# Mutating a nanobody against phosphoenolpyruvate carboxykinase

The target is phosphoenolpyruvate carboxykinase from Pseudomonas, possibly a single domain of it.

Target sequence: MGFNNFSDELAVLEIVRSANFVRPGKLTSGQIYLALIRLQSDVPAAGEFMAMIDELVKEGLLVSAAVLEHDISFPYVQHIVLGVTETGAAVLENLSFQADLFYM

Starting nanobody, numbered sequentially along the chain: QVQLQESGGGLVQAGGSLRLSCAASERTLSDYNMGWFRQGPGKEREFAAAIRWRTGRTYYADSVKGRFTISRDNDKNTVYLQMNSLKPDDTAVYYCAALERGEPFLYFLLKPELYWGQGTQVTVSS

Structure prediction before any mutation:
Amino acid sequence: MGFNNFSDELAVLEIVRSANFVRPGKLTSGQIYLALIRLQSDVPAAGEFMAMIDELVKEGLLVSAAVLEHDISFPYVQHIVLGVTETGAAVLENLSFQADLFYM
Amino acid sequence: QVQLQESGGGLVQAGGSLRLSCAASERTLSDYNMGWFRQGPGKEREFAAAIRWRTGRTYYADSVKGRFTISRDNDKNTVYLQMNSLKPDDTAVYYCAALERGEPFLYFLLKPELYWGQGTQVTVSS
């Protein structure tokens, strides 16, 4: 279990924005997690990730249409994410321009 | 408005440890997410550590990961930075920063809405 950095949050915003740019649609928290796993070798545990998505929604960076009930195969409550908000896009754009801040 | 006061800075030998404190007045820190920044000689102020107050999830710059630990004490309305295995490169003015909990946590990287303490000097001698 390592210490976290902001790269996971930025990757999530980019995954959601890129998916909606190419093909508008809905992504579950689980689908976003699978995409993150394919992009990064080190990702948060599933429960930590779901909490991170919930925080991004509460902070007004992601648009959530609904919350999916858990089931036995995936025992976490999930958001149905429609996209990145205007605020989320602005944050992503600004931080992507200053990507070298993550090395510091 | 929240008012932040850092303490615990000073001179320490390389390999040593130091604990910084940031106490708040006028407001409870439970309304904020908290962080530490540092500014070395001739450098820009850079992110060091942050904590989400609600969940306790912590974040660190790669340069301090594994050596520094941010923590909070609700009863004392105080956030701490425990610094271990200090190196001369850790020499800097350390600033406590507060972000209102309703603001995007990623603003710690953008610094646009942060409340700042006065800073405390940490000097690590070789």

All structures and outcomes here are computed predictions, and none has been checked by experiment.

## Trial 1

Q: What happens with leucine in place of Gly102 and phenylalanine in place of Leu106, both in the binder's CDR3?

A: Predicted affinity falls sharply from that of the starting design, which remains the running best. Gly102 only grazes the target's Glu59, while Leu106 rests against its Phe6, Glu9, Val91 and Leu95. Both replacements add bulk and may crowd the interface, but the variant has no reliable modelled position in which to check this.

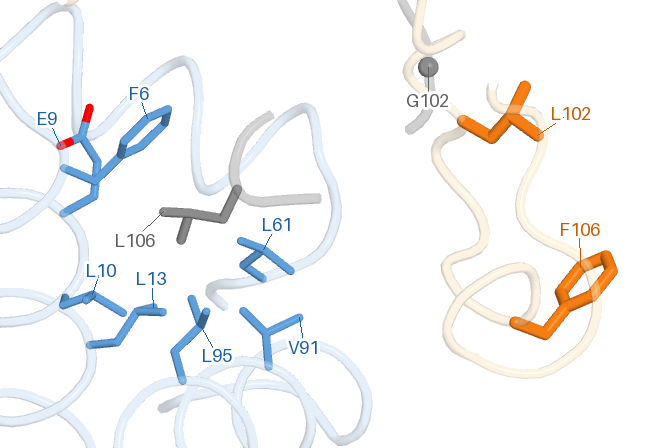
Phe106 and Leu102, laid onto the earlier pose near target Phe6, Val91 and Leu95, with old side chains gray, new ones orange and target residues blue. Only one of the repeated predictions is pictured each time, with dashes for its possible hydrogen bonds; some don't hold up in repeat predictions, and the text doesn't count them.

## Trial 2

Q: How does the binder fare with lysine in place of Arg54 and valine in place of Tyr59, in CDR2?

A: It scores below the running best. Arg54 forms a salt bridge with the target's Glu55. Tyr59 lies against target Asn4, Asn5, Phe6 and Glu9, and hydrogen-bonds to Glu9. The variant's placement is uncertain, but since lysine keeps the charge, losing tyrosine's ring and hydroxyl seems the likelier cost.

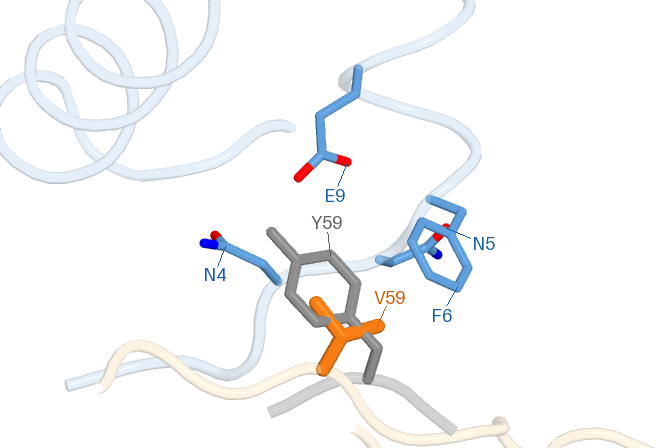
Valine in place of Tyr59, with target Asn4, Asn5, Phe6 and Glu9.

## Trial 3

Q: What about phenylalanine in place of Arg57 in CDR2, with leucine in place of Pro112 in CDR3?

A: This is a large predicted gain, and the variant becomes the running best. Arg57 touches the target's Asn4 and Glu48, forming a salt bridge with the latter. Phe57 gives up the bridge, still touches both and also reaches target Ala51. A ring covering this helix surface may be worth more than an exposed ion pair. Neither residue at binder position 112 makes lasting contact, though an indirect contribution is possible.

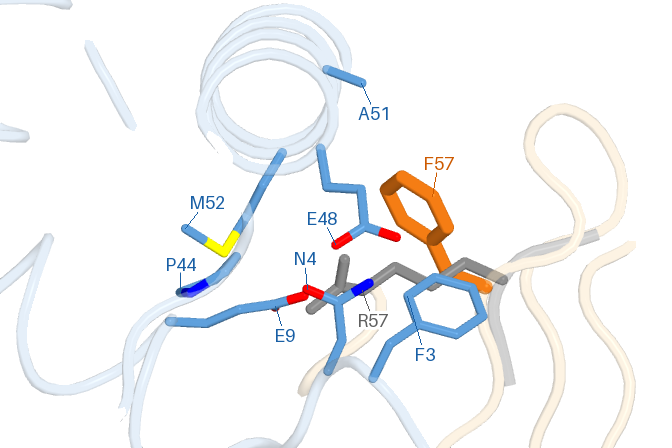
Phenylalanine in place of Arg57, with target Asn4, Glu48 and Ala51.

## Trial 4

Q: How does CDR3 respond to phenylalanine in place of Pro104 and valine in place of Leu109?

A: The calculation strongly disfavors the pair and finds no convincing bound arrangement. Pro104 sits against the target's Leu61, and Leu109 against its Phe6 and Leu95. Removing proline may loosen the loop, and the shorter valine may fall short of leucine's nonpolar partners.

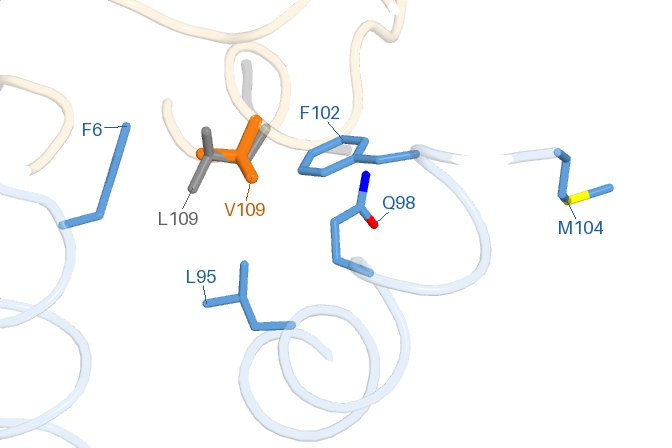
Valine in place of Leu109, with target Phe6 and Leu95.

## Trial 5

Q: What follows from proline in place of Leu106 and glutamate in place of Leu110, both in CDR3?

A: The variant is predicted to bind much worse, and its position is unresolved. In the running best, Leu106 meets target Phe6, Leu10 and Val91, and Leu110 meets Val91, Asn94 and Leu95. Proline could distort the backbone, while glutamate brings a charge to a largely nonpolar patch.

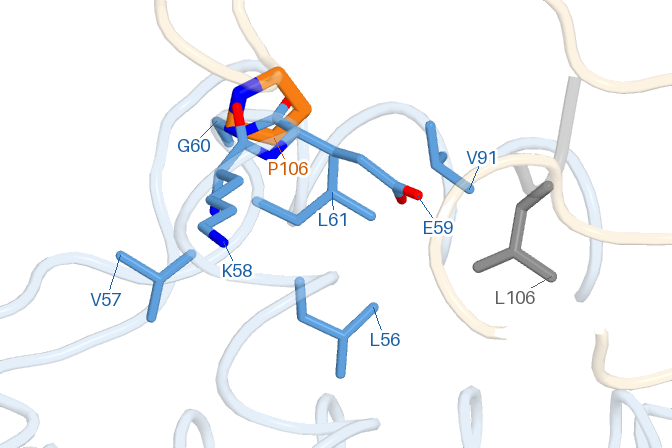
Proline in place of Leu106, laid onto the earlier pose near target Leu61 and Val91.

## Trial 6

Q: Suppose the binder has serine in place of Tyr59 in CDR2 and glutamate in place of Leu106 in CDR3?

A: It scores far below the running best. Ser59 keeps none of tyrosine's steady contacts, and the binder's Phe57 loses target Ala51. Glu106 lies against target Val91 and Leu95, but brings its negative charge near Glu9 and Glu59. Either mutation could be responsible, although the smaller residue at 59 leaves an obvious gap.

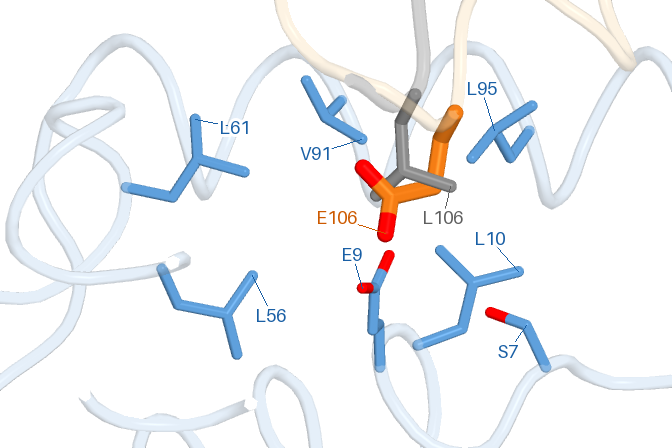
Glutamate in place of Leu106, with target Glu9, Val91 and Leu95.

## Trial 7

Q: What is the effect of valine in place of Glu103 and valine in place of Tyr107, in CDR3?

A: The result is a large predicted loss, with no dependable model of the complex. Glu103 merely brushes the target's Glu59, whereas Tyr107 leans on its Val91. Valine may be too short to replace that ring, and two side chains branched next to the backbone could reshape the loop.

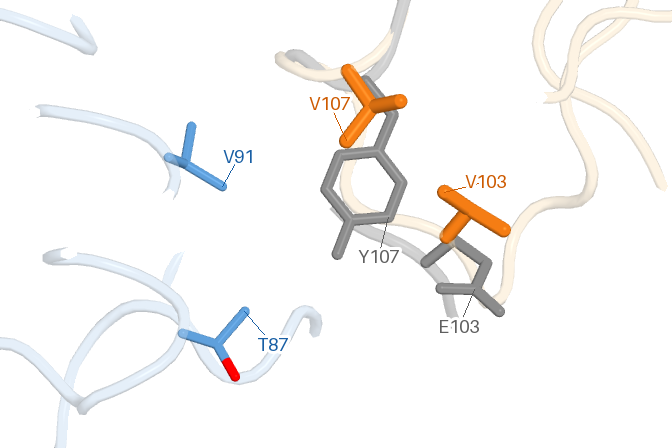
Valine in place of both Tyr107 and Glu103, with target Thr87 and Val91.

## Trial 8

Q: And tyrosine in place of Arg54 in CDR2, with asparagine in place of Pro104 in CDR3?

A: Predicted affinity falls steeply. In the running best, Arg54 bridges to the target's Asp54 and Glu55, despite the like charge of nearby Lys58. Tyrosine cannot form those salt bridges, and asparagine is a polar substitute for the proline on target Leu61. With the variant's placement unsettled, both explanations are tentative.

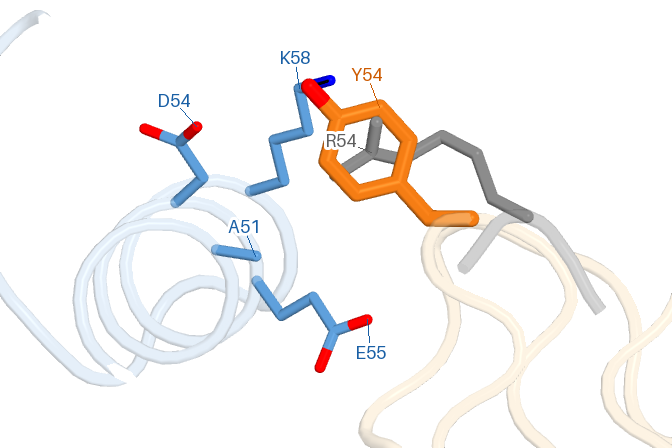
Tyrosine in place of Arg54, with target Asp54, Glu55 and Lys58.

## Trial 9

Q: What comes of valine in place of Met34 in CDR1 and arginine in place of Glu103 in CDR3?

A: The calculation favors this variant, and both mutations join the running best. The contacts do little to explain why: binder position 34 stays clear of the target, and Arg103 only skims target Glu59, as glutamate did. A positive charge may suit the acidic surroundings, but no salt bridge appears.

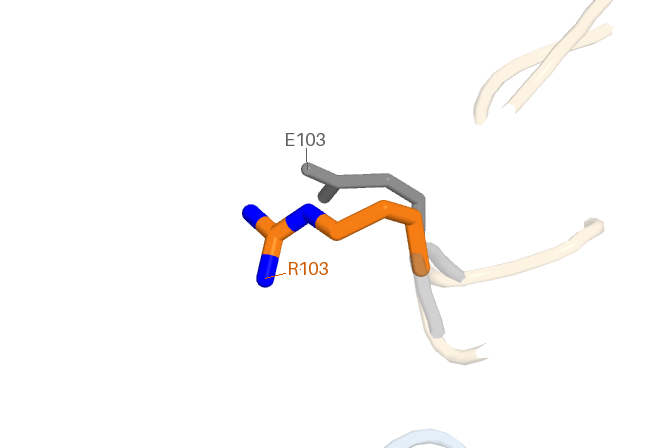
Arginine in place of Glu103, with no target residue close enough to be drawn.

## Trial 10

Q: How does CDR2 do with serine in place of Thr55 and arginine in place of Phe57?

A: The variant is predicted to bind worse. Ser55 hardly reaches the target's Glu55, against which threonine rests. Arg57 restores the salt bridge to target Glu48 but gives up the ring's packing on Glu48 and Ala51. The binder's Arg54 also loses both its salt bridges, suggesting that these neighboring residues position one another.

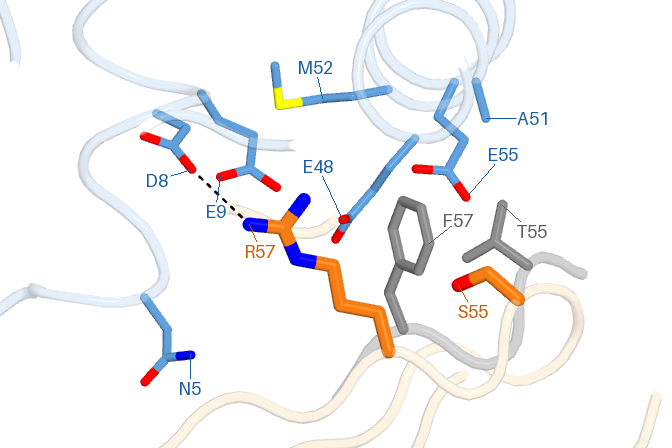
Arginine in place of Phe57 and serine in place of Thr55, with target Glu48, Ala51 and Glu55.

## Trial 11

Q: What if there is histidine in place of Phe57 in CDR2 and arginine in place of Tyr107 in CDR3?

A: The pair is heavily disfavored by the calculation, which cannot place the binder with confidence. Histidine offers a smaller, more polar ring to the target's Glu48 and Ala51, and arginine puts a charge where tyrosine meets target Val91. Each plausibly weakens nonpolar packing.

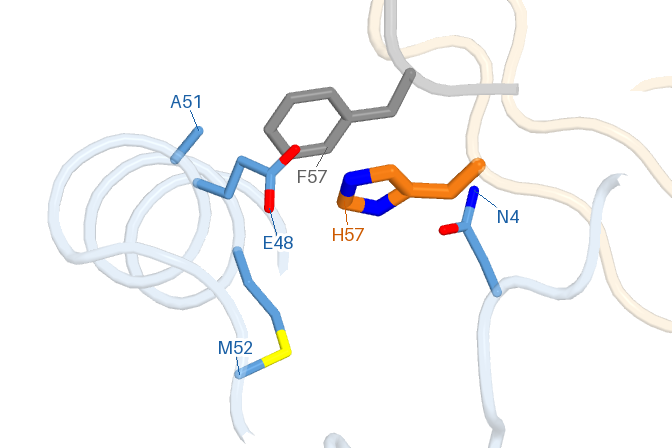
Histidine in place of Phe57, with target Glu48, Ala51 and Met52.

## Trial 12

Q: What happens with tyrosine in place of Arg54 in CDR2 and arginine in place of Leu106 in CDR3?

A: This scores far below the running best and yields no trustworthy binding geometry. Tyrosine again removes the charge that pairs with target Asp54 and Glu55. Arginine is longer than leucine and may not fit among target Phe6, Leu10 and Val91.

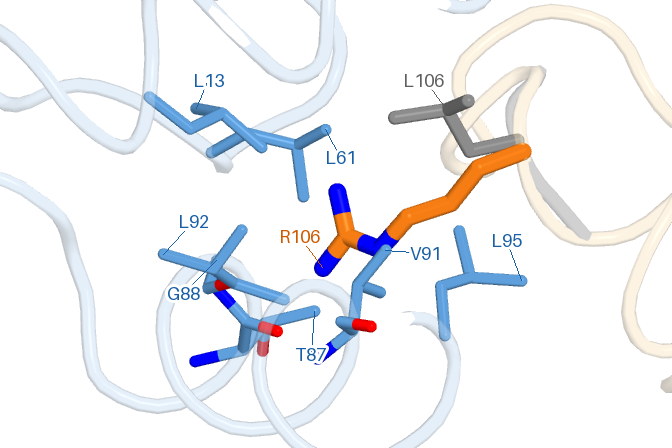
Arginine in place of Leu106, laid onto the earlier pose near target Leu61, Val91 and Leu95.

## Trial 13

Q: How about serine in place of Arg54 and arginine in place of Phe57, within CDR2?

A: Predicted affinity falls. Ser54 forms no salt bridges and only grazes the target's Glu55. Arg57 makes glancing contact with target Glu9, Glu48, Met52 and Glu55, and the binder's Thr55 loses its packing on Glu55. Keeping an arginine elsewhere in the loop apparently does not compensate.

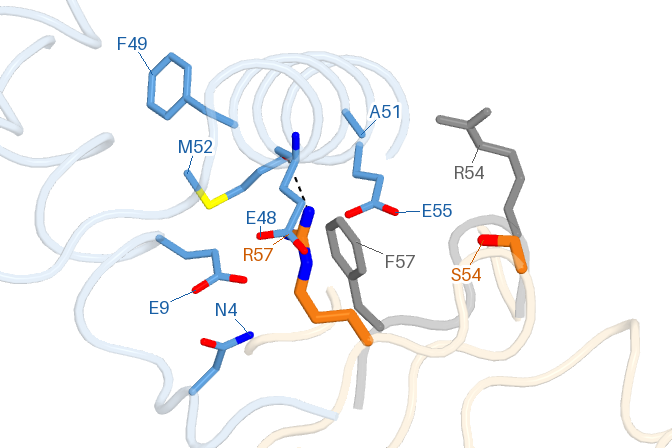
Arginine in place of Phe57 and serine in place of Arg54, with target Glu48, Met52 and Glu55.

## Trial 14

Q: What is the effect of asparagine in place of Thr55 in CDR2 and isoleucine in place of Leu110 in CDR3?

A: There is a large predicted loss. Asn55 lets go of the target's Glu55, and Ile110 keeps target Asn94 and Leu95 but loses Val91. The binder's Phe57 also slips off target Ala51, while its Tyr107 picks up target Thr87. Since both mutations largely preserve polarity, shape probably matters here.

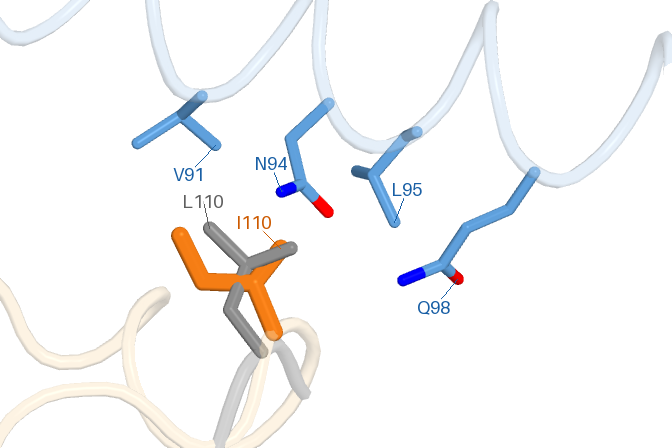
Isoleucine in place of Leu110, with target Val91, Asn94 and Leu95.

## Trial 15

Q: How does CDR3 fare with alanine in place of Gly102 and arginine in place of Pro104?

A: The variant is predicted to bind far worse, and no clear docking position emerges. Gly102 lightly touches target Lys58 and Glu59, and Pro104 rests on Leu61. Glycine permits unusual backbone angles while proline restricts them, so replacing either could alter the turn.

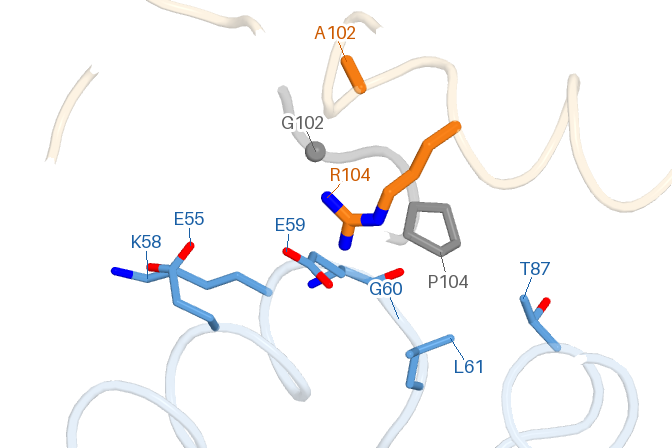
Arginine in place of Pro104 and alanine in place of Gly102, laid onto the earlier pose near target Lys58, Glu59 and Leu61.

## Trial 16

Q: What follows from valine in place of Arg54 in CDR2 and phenylalanine in place of Leu109 in CDR3?

A: Predicted affinity drops sharply. Val54 has no lasting contact with the target. Phe109 keeps leucine's partners, target Phe6 and Leu95, and the binder's Leu106 gains contact with target Glu9. The missing salt bridges to target Asp54 and Glu55 are the most visible cost, though the larger ring may contribute.

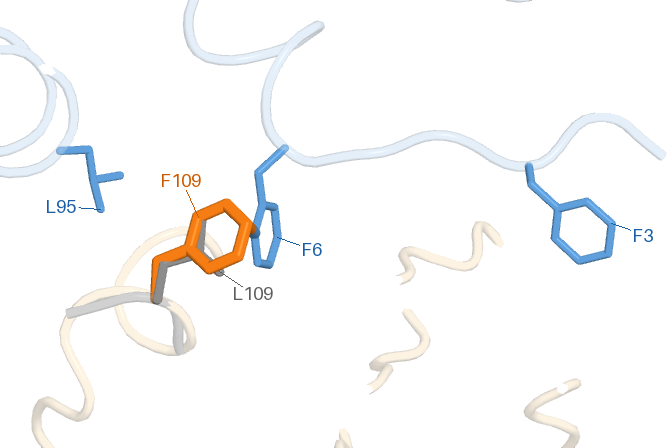
Phenylalanine in place of Leu109, with target Phe6 and Leu95.

## Trial 17

Q: Suppose the binder has leucine in place of Thr58 in CDR2 and glutamate in place of Leu106 in CDR3?

A: It scores above the running best and takes over that role. Leu58 brushes target Phe3 and Asn4, where threonine has no steady contact, and the binder's Phe57 now reaches target Met52. Glu106 trades target Leu10 for Leu95 and keeps Phe6 and Val91, presumably through its carbon stem, despite the like charges of Glu9 and Glu59. Glutamate may be helpful or merely tolerated, but its presence here points to the removal of Tyr59 as the likelier problem in trial 6.

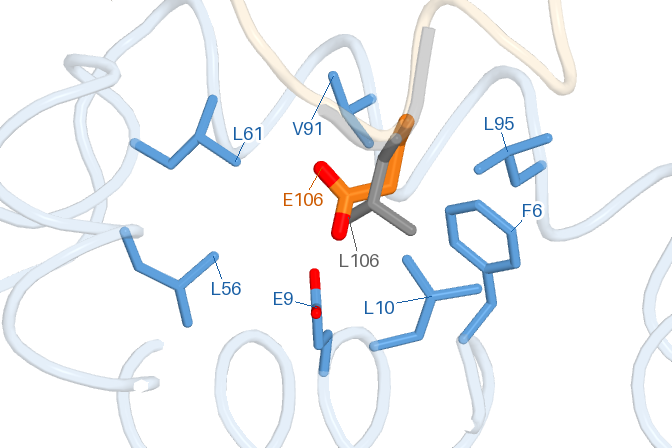
Glutamate in place of Leu106, with target Phe6, Glu9, Val91 and Leu95.

## Trial 18

Q: What about proline in place of Thr55 in CDR2 and phenylalanine in place of Leu110 in CDR3?

A: The calculation strongly disfavors them, leaving the binder's position in doubt. Thr55 rests on the target's Glu55, and Leu110 now on its Asn94 and Leu95. Proline may bend CDR2 out of shape, and phenylalanine may be too broad for leucine's spot on the helix.

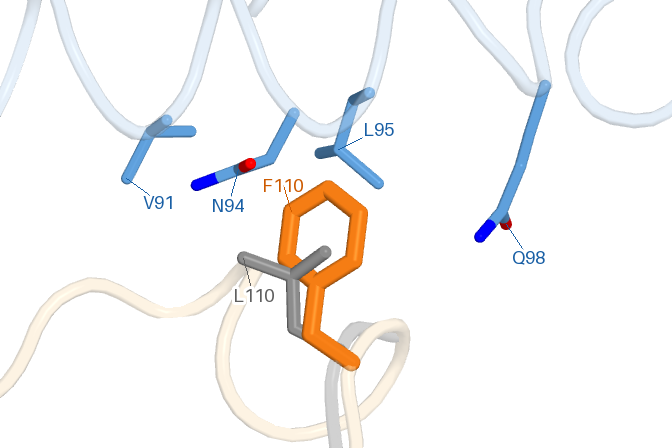
Phenylalanine in place of Leu110, laid onto the earlier pose near target Asn94 and Leu95.

## Trial 19

Q: What comes of histidine in place of Pro104 and lysine in place of Glu106, in CDR3?

A: The outcome is a large predicted loss, without a reliable bound structure. Lysine might seem a natural partner for the target's Glu9 and Glu59, but it must also fit beside Phe6, Val91 and Leu95. Histidine meanwhile removes the proline on target Leu61, so the charge reversal cannot be judged alone.

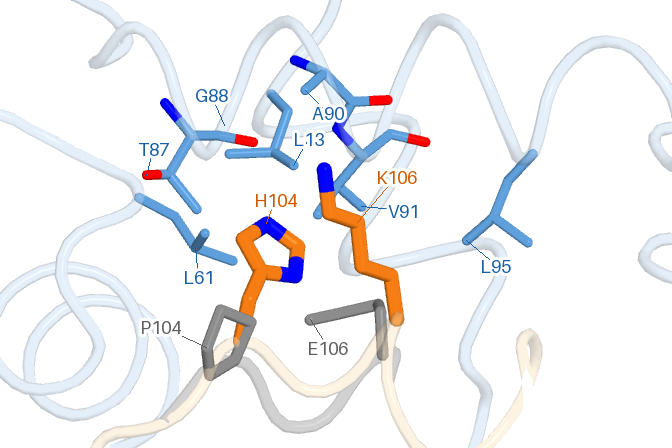
Lysine in place of Glu106 and histidine in place of Pro104, laid onto the earlier pose near target Leu61, Val91 and Leu95.

## What the predictions favor

The best design overall comes from trial 17. It carries Val34, Phe57, Leu58, Arg103, Glu106 and Leu112, scores far above the start and has a confidently modelled interface.

Final sequence: QVQLQESGGGLVQAGGSLRLSCAASERTLSDYNVGWFRQGPGKEREFAAAIRWRTGFLYYADSVKGRFTISRDNDKNTVYLQMNSLKPDDTAVYYCAALERGRPFEYFLLKLELYWGQGTQVTVSS

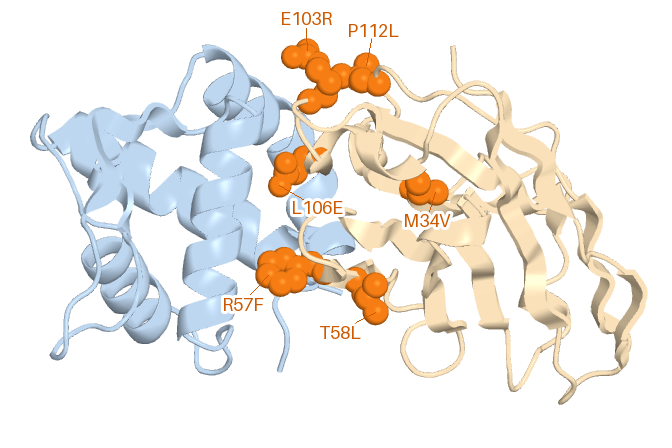
The final complex, with the target pale blue, the binder pale orange and the side chains that differ from the start as orange spheres.

Because mutations come in pairs, the preference at any single position is an inference.

On the target's acidic face, the predictions favor arginines in CDR2: Arg52 bridges to target Glu9, Glu55 and Glu59, and Arg54 to Asp54 and Glu55. Beside them, the binder's Thr55 rests on target Glu55. Aromatic rings suit the rest of this loop, with Phe57 covering target Glu48, Ala51 and Met52, and Tyr59 lying along Asn4 to Phe6 while hydrogen-bonding to Glu9.

The target's Phe6, Leu61, Val91 and Leu95 call mainly for well-fitted nonpolar side chains. The binder supplies Pro104 for Leu61, leucines at 109 and 110 for Leu95, and Phe47 and Phe105 for Phe6. The backbone of Phe105 also hydrogen-bonds to target Glu59, although these two phenylalanines, like Arg52, are never varied. Binder position 106 accommodates leucine or glutamate, while variants with phenylalanine, proline, arginine or lysine there all score far lower.

The predictions argue against shrinking the binder's Tyr59, returning arginine to position 57, or replacing Arg54, Thr55, Gly102, Pro104, Tyr107, Leu109 or Leu110, in some cases even with a similar residue.